# Reshaping a nanobody against an ArsR family regulator

The surface that this nanobody covered was made of two helical stretches and a neighboring loop of an ArsR family transcriptional regulator from Rhodobacterales. Every structure and outcome here reflects a computer prediction of the interface, with no laboratory measurement behind it.

Target sequence: MKNSEDPMDKIKQRHRVLAILRFLDRSPDYRTNIEVLSDWHAHLALSGSKDQLVQQCRALESVGFLKLSELGEVVILALTEAGYDVARGMVFNDLVERPGLECPY

Starting nanobody: QVQLQESGGGLVQPGGSLRLSCAASGSISSVNGIGWYRQPPGKQREWVATIESSGKLNYADSVKGRFAISRDNAKNTVYLQMNDLKPEDTAVYYCNAFTLFNQSWGQGTQVTVSS

The two are predicted to dock like this:
């Protein structure tokens, strides 16, 4: 069970959120879908539930770092200029782990 | 955990105004942000506006210039002022508070914009 007071879980969630933005930054047209992001998290050993992923994307949308839209049953994510700045560590936000110079993802 | 209660919905004519309230239990400065989503009939829930704990305001493109979100810390309440309402604004409006780990949702309040 995840615990908001657990330092390991907090670190993991900050990395999951950063990975979303950095993946979008490297994606063609700065866009991807939720299923691809879920696979990317699994590849990085940052797996979580689909509900957690959607929740984190909605939080990122609500703070202006991405836009969430639907094309049929497919959930599409698009990086904003503000999200680009955060993904590259040019701007800080409490939801997002700050990428190091050698961030591997 | 923050608990949320919306109020202020109702029936209004096109071009009219409504103010929604979201009363929170617990300090609203303890979350990363509080905002509003809406679910139009037969459609998915969509984001409307957010006020971050820092005071930063964010709006969906469809409501910019017509809606204004604000916070009253003394009353532990967030407001959504909705002006120049259109039939497409008809929806159940939900208050949402979020942290890094979780989200809290209110039960929703109906807004109907109709002649």
């Amino acid at each position: 069970m995840k615990n908001s007071e657990d330092p390991m879980d907090k670190i993991k969630q900050r990395h999951r959120v950063l990975a979303i933005l950095r993946f979008l930054d490297r994606s063609p047209d700065y866009r991807t879908n939720i299923e691809v992001l879920s696979d990317w998290h699994a590849h990085l050993a940052l797996s979580g539930s689909k509900d957690q992923l959607v929740q984190q994307c909605r939080a990122l949308e609500s703070v202006g770092f991405l836009k969430l839209s639907e094309l049929g049953e497919v959930v599409i994510l698009a990086l904003t200029e503000a999200g680009y700045d955060v993904a590259r560590g040019m701007v800080f936000n409490d939801l997002v782990e700050r990428p190091g110079l050698e961030c591997p993802y | 955990q923050v608990q949320l209660q919306e109020s202020g919905g109702g029936l209004v004519q096109p071009g009219g105004s409504l103010r929604l309230s979201c009363a929170a239990s617990g300090s609203i400065s303890s979350v990363n942000g509080i905002g509003w989503y809406r679910q139009p009939p037969g459609k998915q829930r969509e984001w409307v506006a957010t006020i971050e704990s820092s005071g930063k305001l964010n709006y969906a493109d469809s409501v910019k210039g017509r809606f204004a979100i604000s916070r009253d810390n003394a009353k532990n309440t967030v407001y959504l002022q909705m002006n120049d309402l259109k039939p497409e604004d008809t929806a159940v409006y939900y208050c949402n508070a979020f942290t890094l780990f979780n989200q809290s949702w209110g039960q929703g309040t109906q807004v109907t914009v109709s002649s």

Residues are numbered sequentially along each chain, without an antibody numbering scheme. The binder's framework and CDR2 lay against the target helix bearing R58, S62 and V63, while CDR3 reached toward target Q13 and L95. Each mutant was made from, and compared with, the best design so far, called the working design.

## L to P at position 100

Binder L100, in CDR3, packed against target K10, Q13 and R14 before its change to proline. In predicted binding, the advantage went to the working design by a wide margin. The mutant had no reliable placement, perhaps because proline restricted the loop and shortened its nonpolar reach.

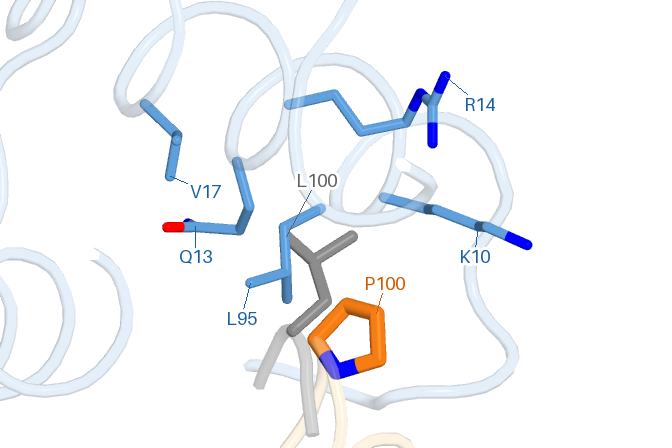
L to P at position 100, overlaid on the earlier pose near target K10, Q13 and R14, with the old side chain gray, the new one orange and target residues blue. In every panel, a dashed line is a polar contact in that particular model; the text counts only contacts that most of the models share.

## L to W at position 100

The same leucine, lying against target K10, Q13 and R14, became tryptophan. When this was modeled, the complex was destabilized. The ring met target K10, R14 and L95 but left Q13, and contacts elsewhere rearranged. Tryptophan may have been too bulky to settle here.

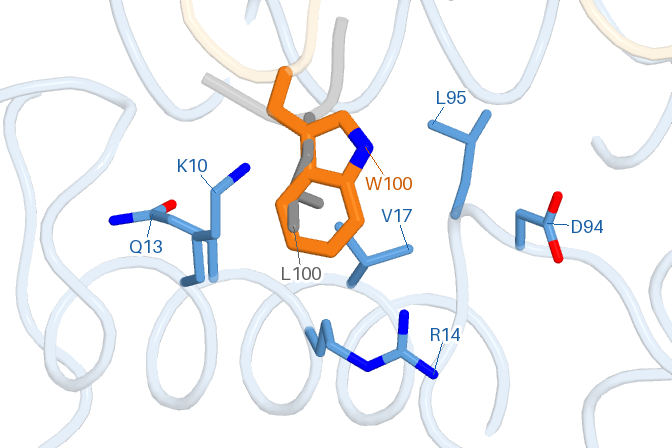
L to W at position 100, with target K10, Q13, R14 and L95.

## E to Q at position 52 and T to S at position 99

Binder E52, in CDR2, rested on target V63, and T99, in CDR3, grazed target L95. With glutamine and serine there, the mutant was expected to bind more tightly, and it became the working design. Binder Q52 kept the V63 contact and hydrogen-bonded to target N93, while the S99 backbone bonded to target Q55. A neutral amide may have suited the edge of a nonpolar patch better than an acid, though neither change was tested alone.

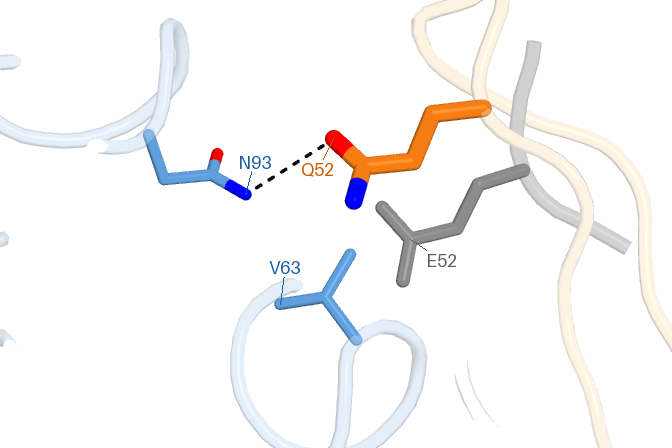
E to Q at position 52, with target V63 and N93.

## S to Y at position 99 and F to L at position 101

Binder S99 bonded through its backbone to target Q55, and F101 lay against target S4 and Q13. With tyrosine and leucine in their places, the mutant fell far short of the working design in the prediction. No dependable pose emerged. Crowding at 99 or loss of the ring at 101 could have been responsible.

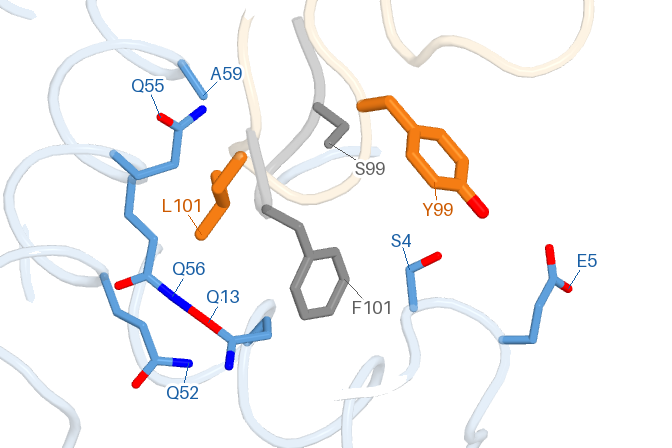
S to Y at position 99 and F to L at position 101, overlaid on the earlier pose near target S4, Q13 and Q55.

## T to Q at position 50

Binder T50, in CDR2, hydrogen-bonded to the backbone of target S62 before becoming glutamine. The predicted comparison strongly favored the working design. The mutant's position was uncertain, suggesting that glutamine was too long for a spot served by a short hydroxyl side chain.

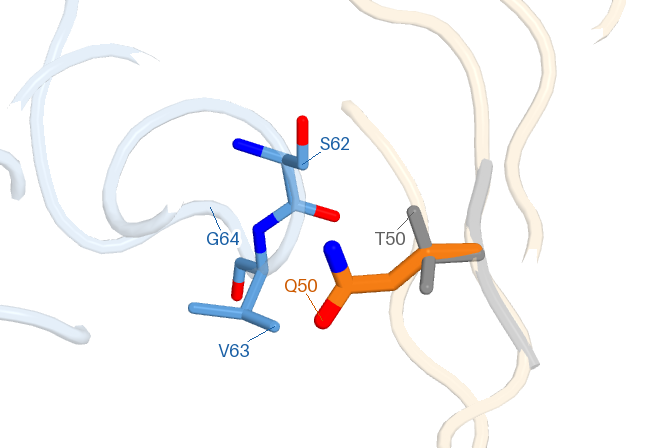
T to Q at position 50, overlaid on the earlier pose near target S62, V63 and G64.

## L to D at position 100 and N to D at position 102

Binder L100 now packed against target Q13, V17 and L95, and the backbone of N102, also in CDR3, bonded to target Q55. When both were modeled as aspartate, the complex was greatly destabilized. D102 kept the backbone bond, but D100 only brushed the target. Putting a charge in place of nonpolar packing was the likelier cause.

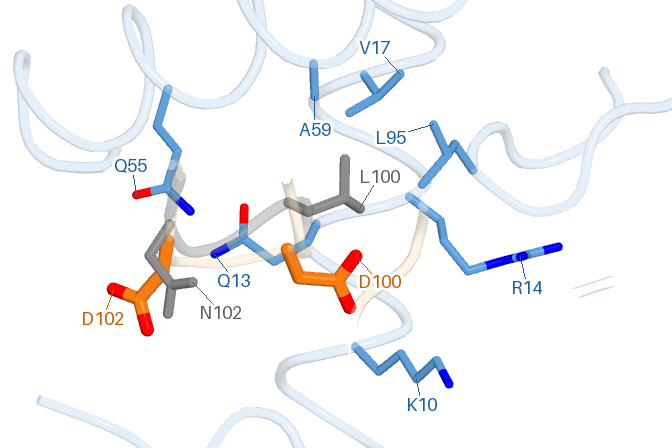
L to D at position 100 and N to D at position 102, with target Q13, V17, Q55 and L95.

## T to D at position 50 and L to F at position 100

Aspartate replaced binder T50, which bonded to the target S62 backbone, and phenylalanine replaced L100, which touched target Q13, V17 and L95. Much weaker binding was expected, and the mutant found no convincing pose. A carboxylate cannot normally donate a hydrogen bond as threonine can, but this pair alone could not show which change was responsible.

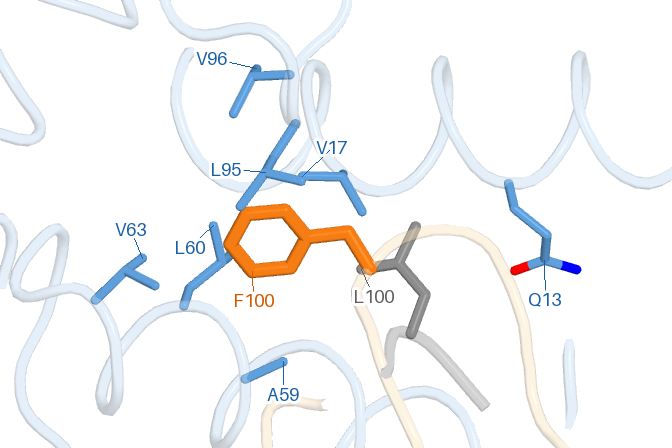
L to F at position 100, with target Q13, V17, A59, L60 and L95.

## Q to L at position 52

Binder Q52, which touched target V63 and bonded to target N93, became leucine. With this change, the mutant was predicted to underperform the working design severely. It could not be placed reliably. Leucine cannot make side-chain hydrogen bonds, so this position probably needed polarity as well as packing.

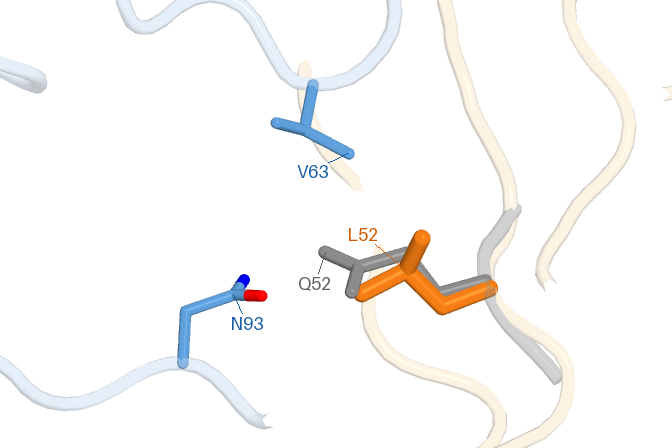
Q to L at position 52, overlaid on the earlier pose near target V63 and N93.

## Q to E at position 52 and N to Y at position 58

Binder Q52 and N58, both in CDR2, rested on target V63, with Q52 also bonding to target N93. Against the glutamate and tyrosine mutant, the working design held the predicted advantage. The binder adopted a different pose: E52 formed a salt bridge with target R14 but lay near acidic E97, and Y58 met target P7 and I11. These contacts apparently did not make up for those abandoned.

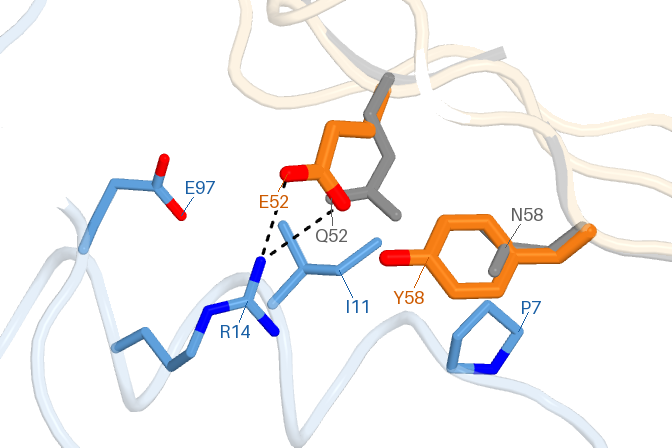
Q to E at position 52 and N to Y at position 58, with the old binder overlaid on the new pose near target P7, I11, R14 and E97.

## K to S at position 56

Binder K56, in CDR2, only skimmed target V91, F92 and N93. When serine was modeled there, the complex was stabilized, and this mutant became the working design. S56 made no lasting contact, although binder R45 no longer sat near the like charge of target R58. The local contacts did not explain the gain.

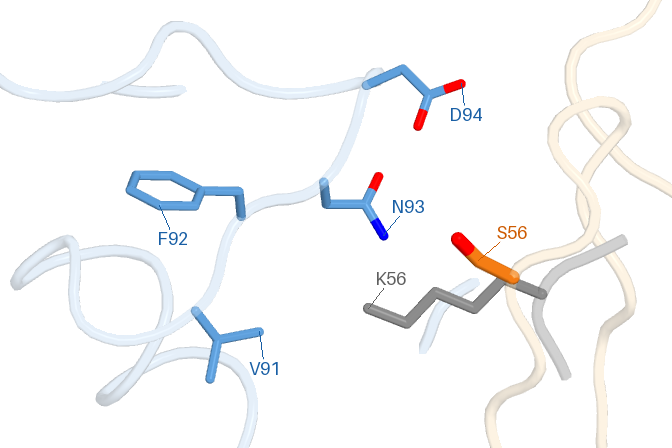
K to S at position 56, with target V91, F92, N93 and D94.

## I to V at position 34 and Q to S at position 103

Binder I34, in CDR1, had no steady contact with the target, while Q103, in CDR3, leaned on target Q55. The valine and serine mutant was expected to bind about as tightly, so the working design was retained. V34 also made no steady contact, and S103 hydrogen-bonded to target Q55, seemingly an even trade for the packing.

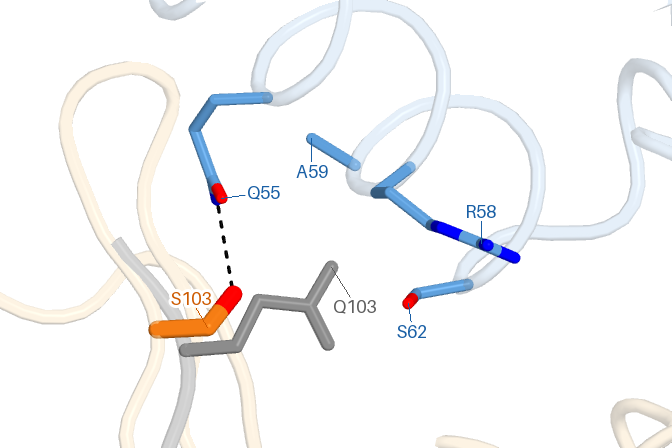
Q to S at position 103, with target Q55, R58, A59 and S62.

## L to V at position 100 and N to L at position 102

Binder L100 touched target Q13, V17 and L95, and the N102 backbone bonded to target Q55. With valine and leucine in place, the modeled binder performed far below the working design. V100 met only target Q13 and R14, and the backbone bonds from positions 99 and 102 disappeared. Valine may have been too short to hold the loop against the nonpolar patch, though L102 could also have contributed.

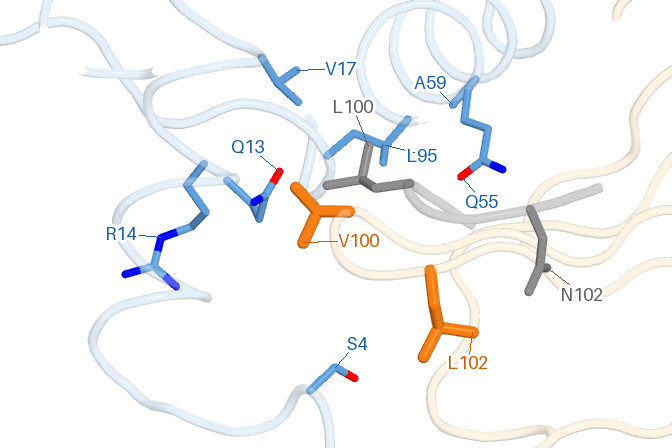
L to V at position 100 and N to L at position 102, with target Q13, R14, V17, Q55 and L95.

## L to N at position 100

Asparagine alone replaced binder L100 against target Q13, V17 and L95. Predicted binding heavily favored the working design, and the mutant had no trustworthy pose. Because asparagine is near leucine in size and uncharged, polarity itself appeared to be unwelcome here.

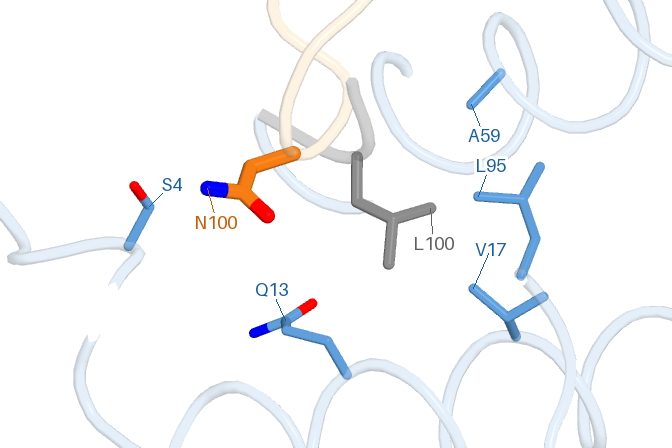
L to N at position 100, overlaid on the earlier pose near target Q13, V17 and L95.

## T to S at position 50 and F to Y at position 98

Binder T50 bonded to the target S62 backbone, and F98, in CDR3, covered target A59, S62 and V63. When serine and tyrosine were modeled, the complex lost stability. Both kept their predecessors' contacts, leaving the loss unexplained, although burying the tyrosine hydroxyl might have carried a cost.

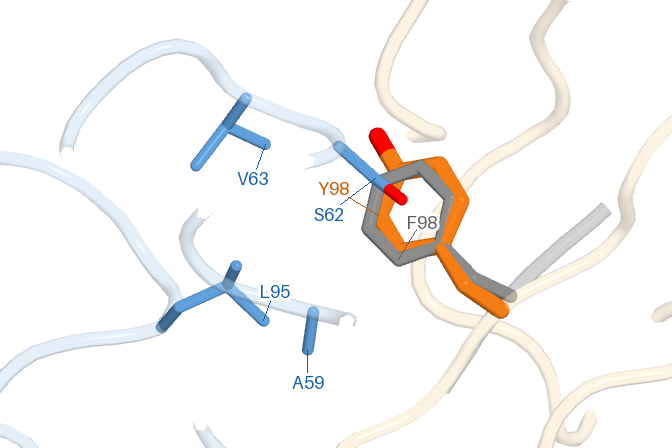
F to Y at position 98, with target A59, S62, V63 and L95.

## T to S at position 50 and L to F at position 100

Serine again replaced binder T50 at the target S62 backbone, now with phenylalanine replacing L100 against target Q13, V17 and L95. Tighter binding was expected, and the mutant became the working design. S50 kept the hydrogen bond. F100 retained leucine's partners and added target Q56, A59 and L60, although the loop's backbone bonds to target Q55 were lost. The ring plausibly filled the space between the helices more fully, but the gain belonged to the pair. The contrast with the earlier D50 and F100 mutant implicated the aspartate in that loss.

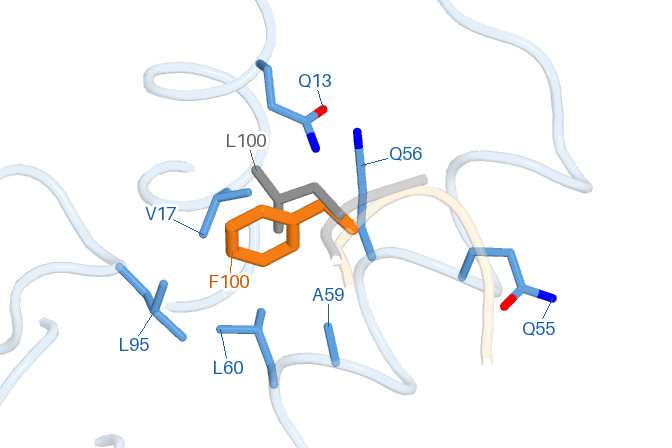
L to F at position 100, with target Q13, V17, Q56, A59, L60 and L95.

## N to L at position 96 and F to L at position 100

Binder N96, at the base of CDR3, hydrogen-bonded to target S62, while F100 lay between the helices and target L95. With leucine at both positions, the mutant was predicted to trail the working design by far. The pose shifted, L96 had no steady contact, and L100 touched only target R14 and L95. A polar anchor and a nonpolar one had probably been weakened together.

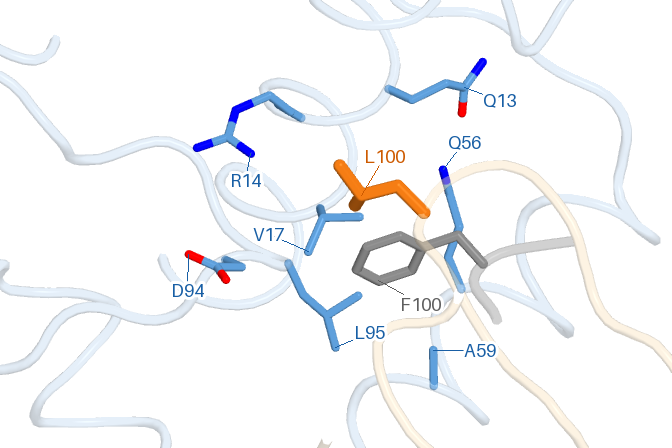
F to L at position 100, with target Q13, R14, V17, A59 and L95.

## S to K at position 56 and N to D at position 102

Binder S56 and N102 lightly touched target D94 and Q55, respectively. The predicted comparison with the lysine and aspartate mutant was roughly a tie, and the working design stayed. K56 grazed target N93, and D102 grazed Q55. Both positions seemed peripheral, and the earlier preference for serine at 56 was not evident in this combination.

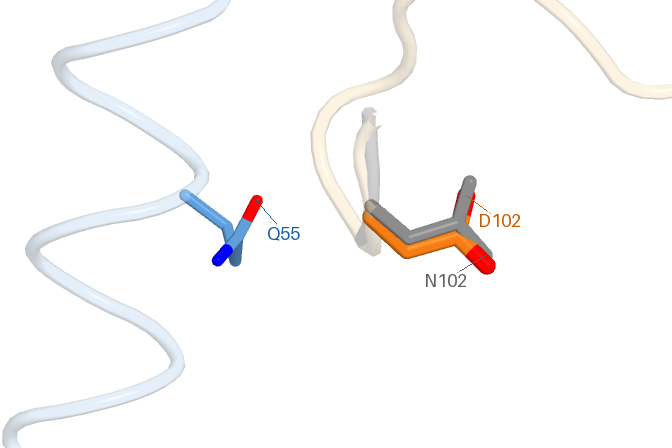
N to D at position 102, with target Q55.

## S to E at position 99 and F to L at position 100

Binder S99 brushed target Q55 and A59, and F100 packed against target Q13, V17, Q56, A59, L60 and L95. When glutamate and leucine were modeled, the complex was destabilized. E99 remained marginal. L100 packed only against target V17 and L95, though its backbone bonded to that of target Q56. Reduced packing was the likelier cause, but the added charge could not be excluded.

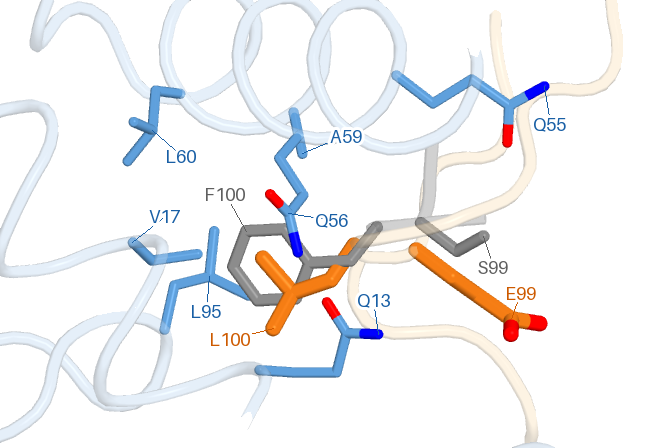
S to E at position 99 and F to L at position 100, with target Q13, V17, Q55, Q56, A59, L60 and L95.

## The resulting design and the target's preferences

The best design carried T to S at position 50, E to Q at 52, K to S at 56, T to S at 99 and L to F at 100. It was predicted to bind far better than the starting nanobody, with a confidently modeled interface.

Final nanobody: QVQLQESGGGLVQPGGSLRLSCAASGSISSVNGIGWYRQPPGKQREWVASIQSSGSLNYADSVKGRFAISRDNAKNTVYLQMNDLKPEDTAVYYCNAFSFFNQSWGQGTQVTVSS

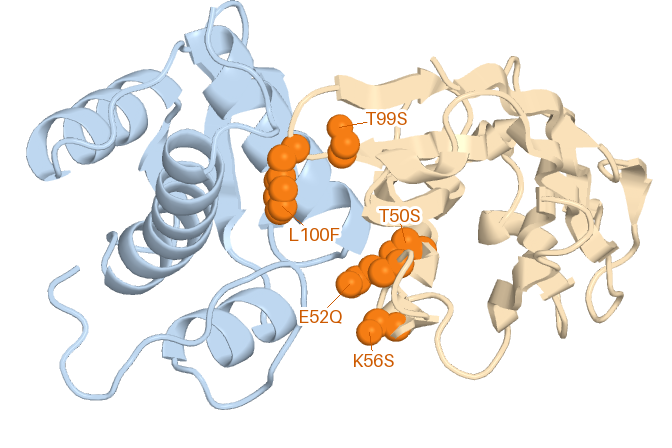
The whole final complex, with the target pale blue, the binder pale orange and side chains that differ from the start as orange spheres.

The predictions favored two nonpolar anchors in CDR3: F100 among target Q13, V17, Q56, A59, L60 and L95, and F98 over target A59, S62 and V63. Around them, binder Y37, W47, S50 and N96 hydrogen-bonded to target S62 or its backbone, with a short hydroxyl side chain preferred at 50. Position 52 favored a neutral amide that could pack on target V63 while bonding to target N93 and D94. Positions 34, 102 and 103 appeared more tolerant.

The predictions argued against proline, tryptophan or polar residues at 100, glutamine or aspartate at 50, and leucine at 52. Valine at 100, leucine at 96, tyrosine at 98 and larger residues at 99 also fared poorly, though only in combination with other changes.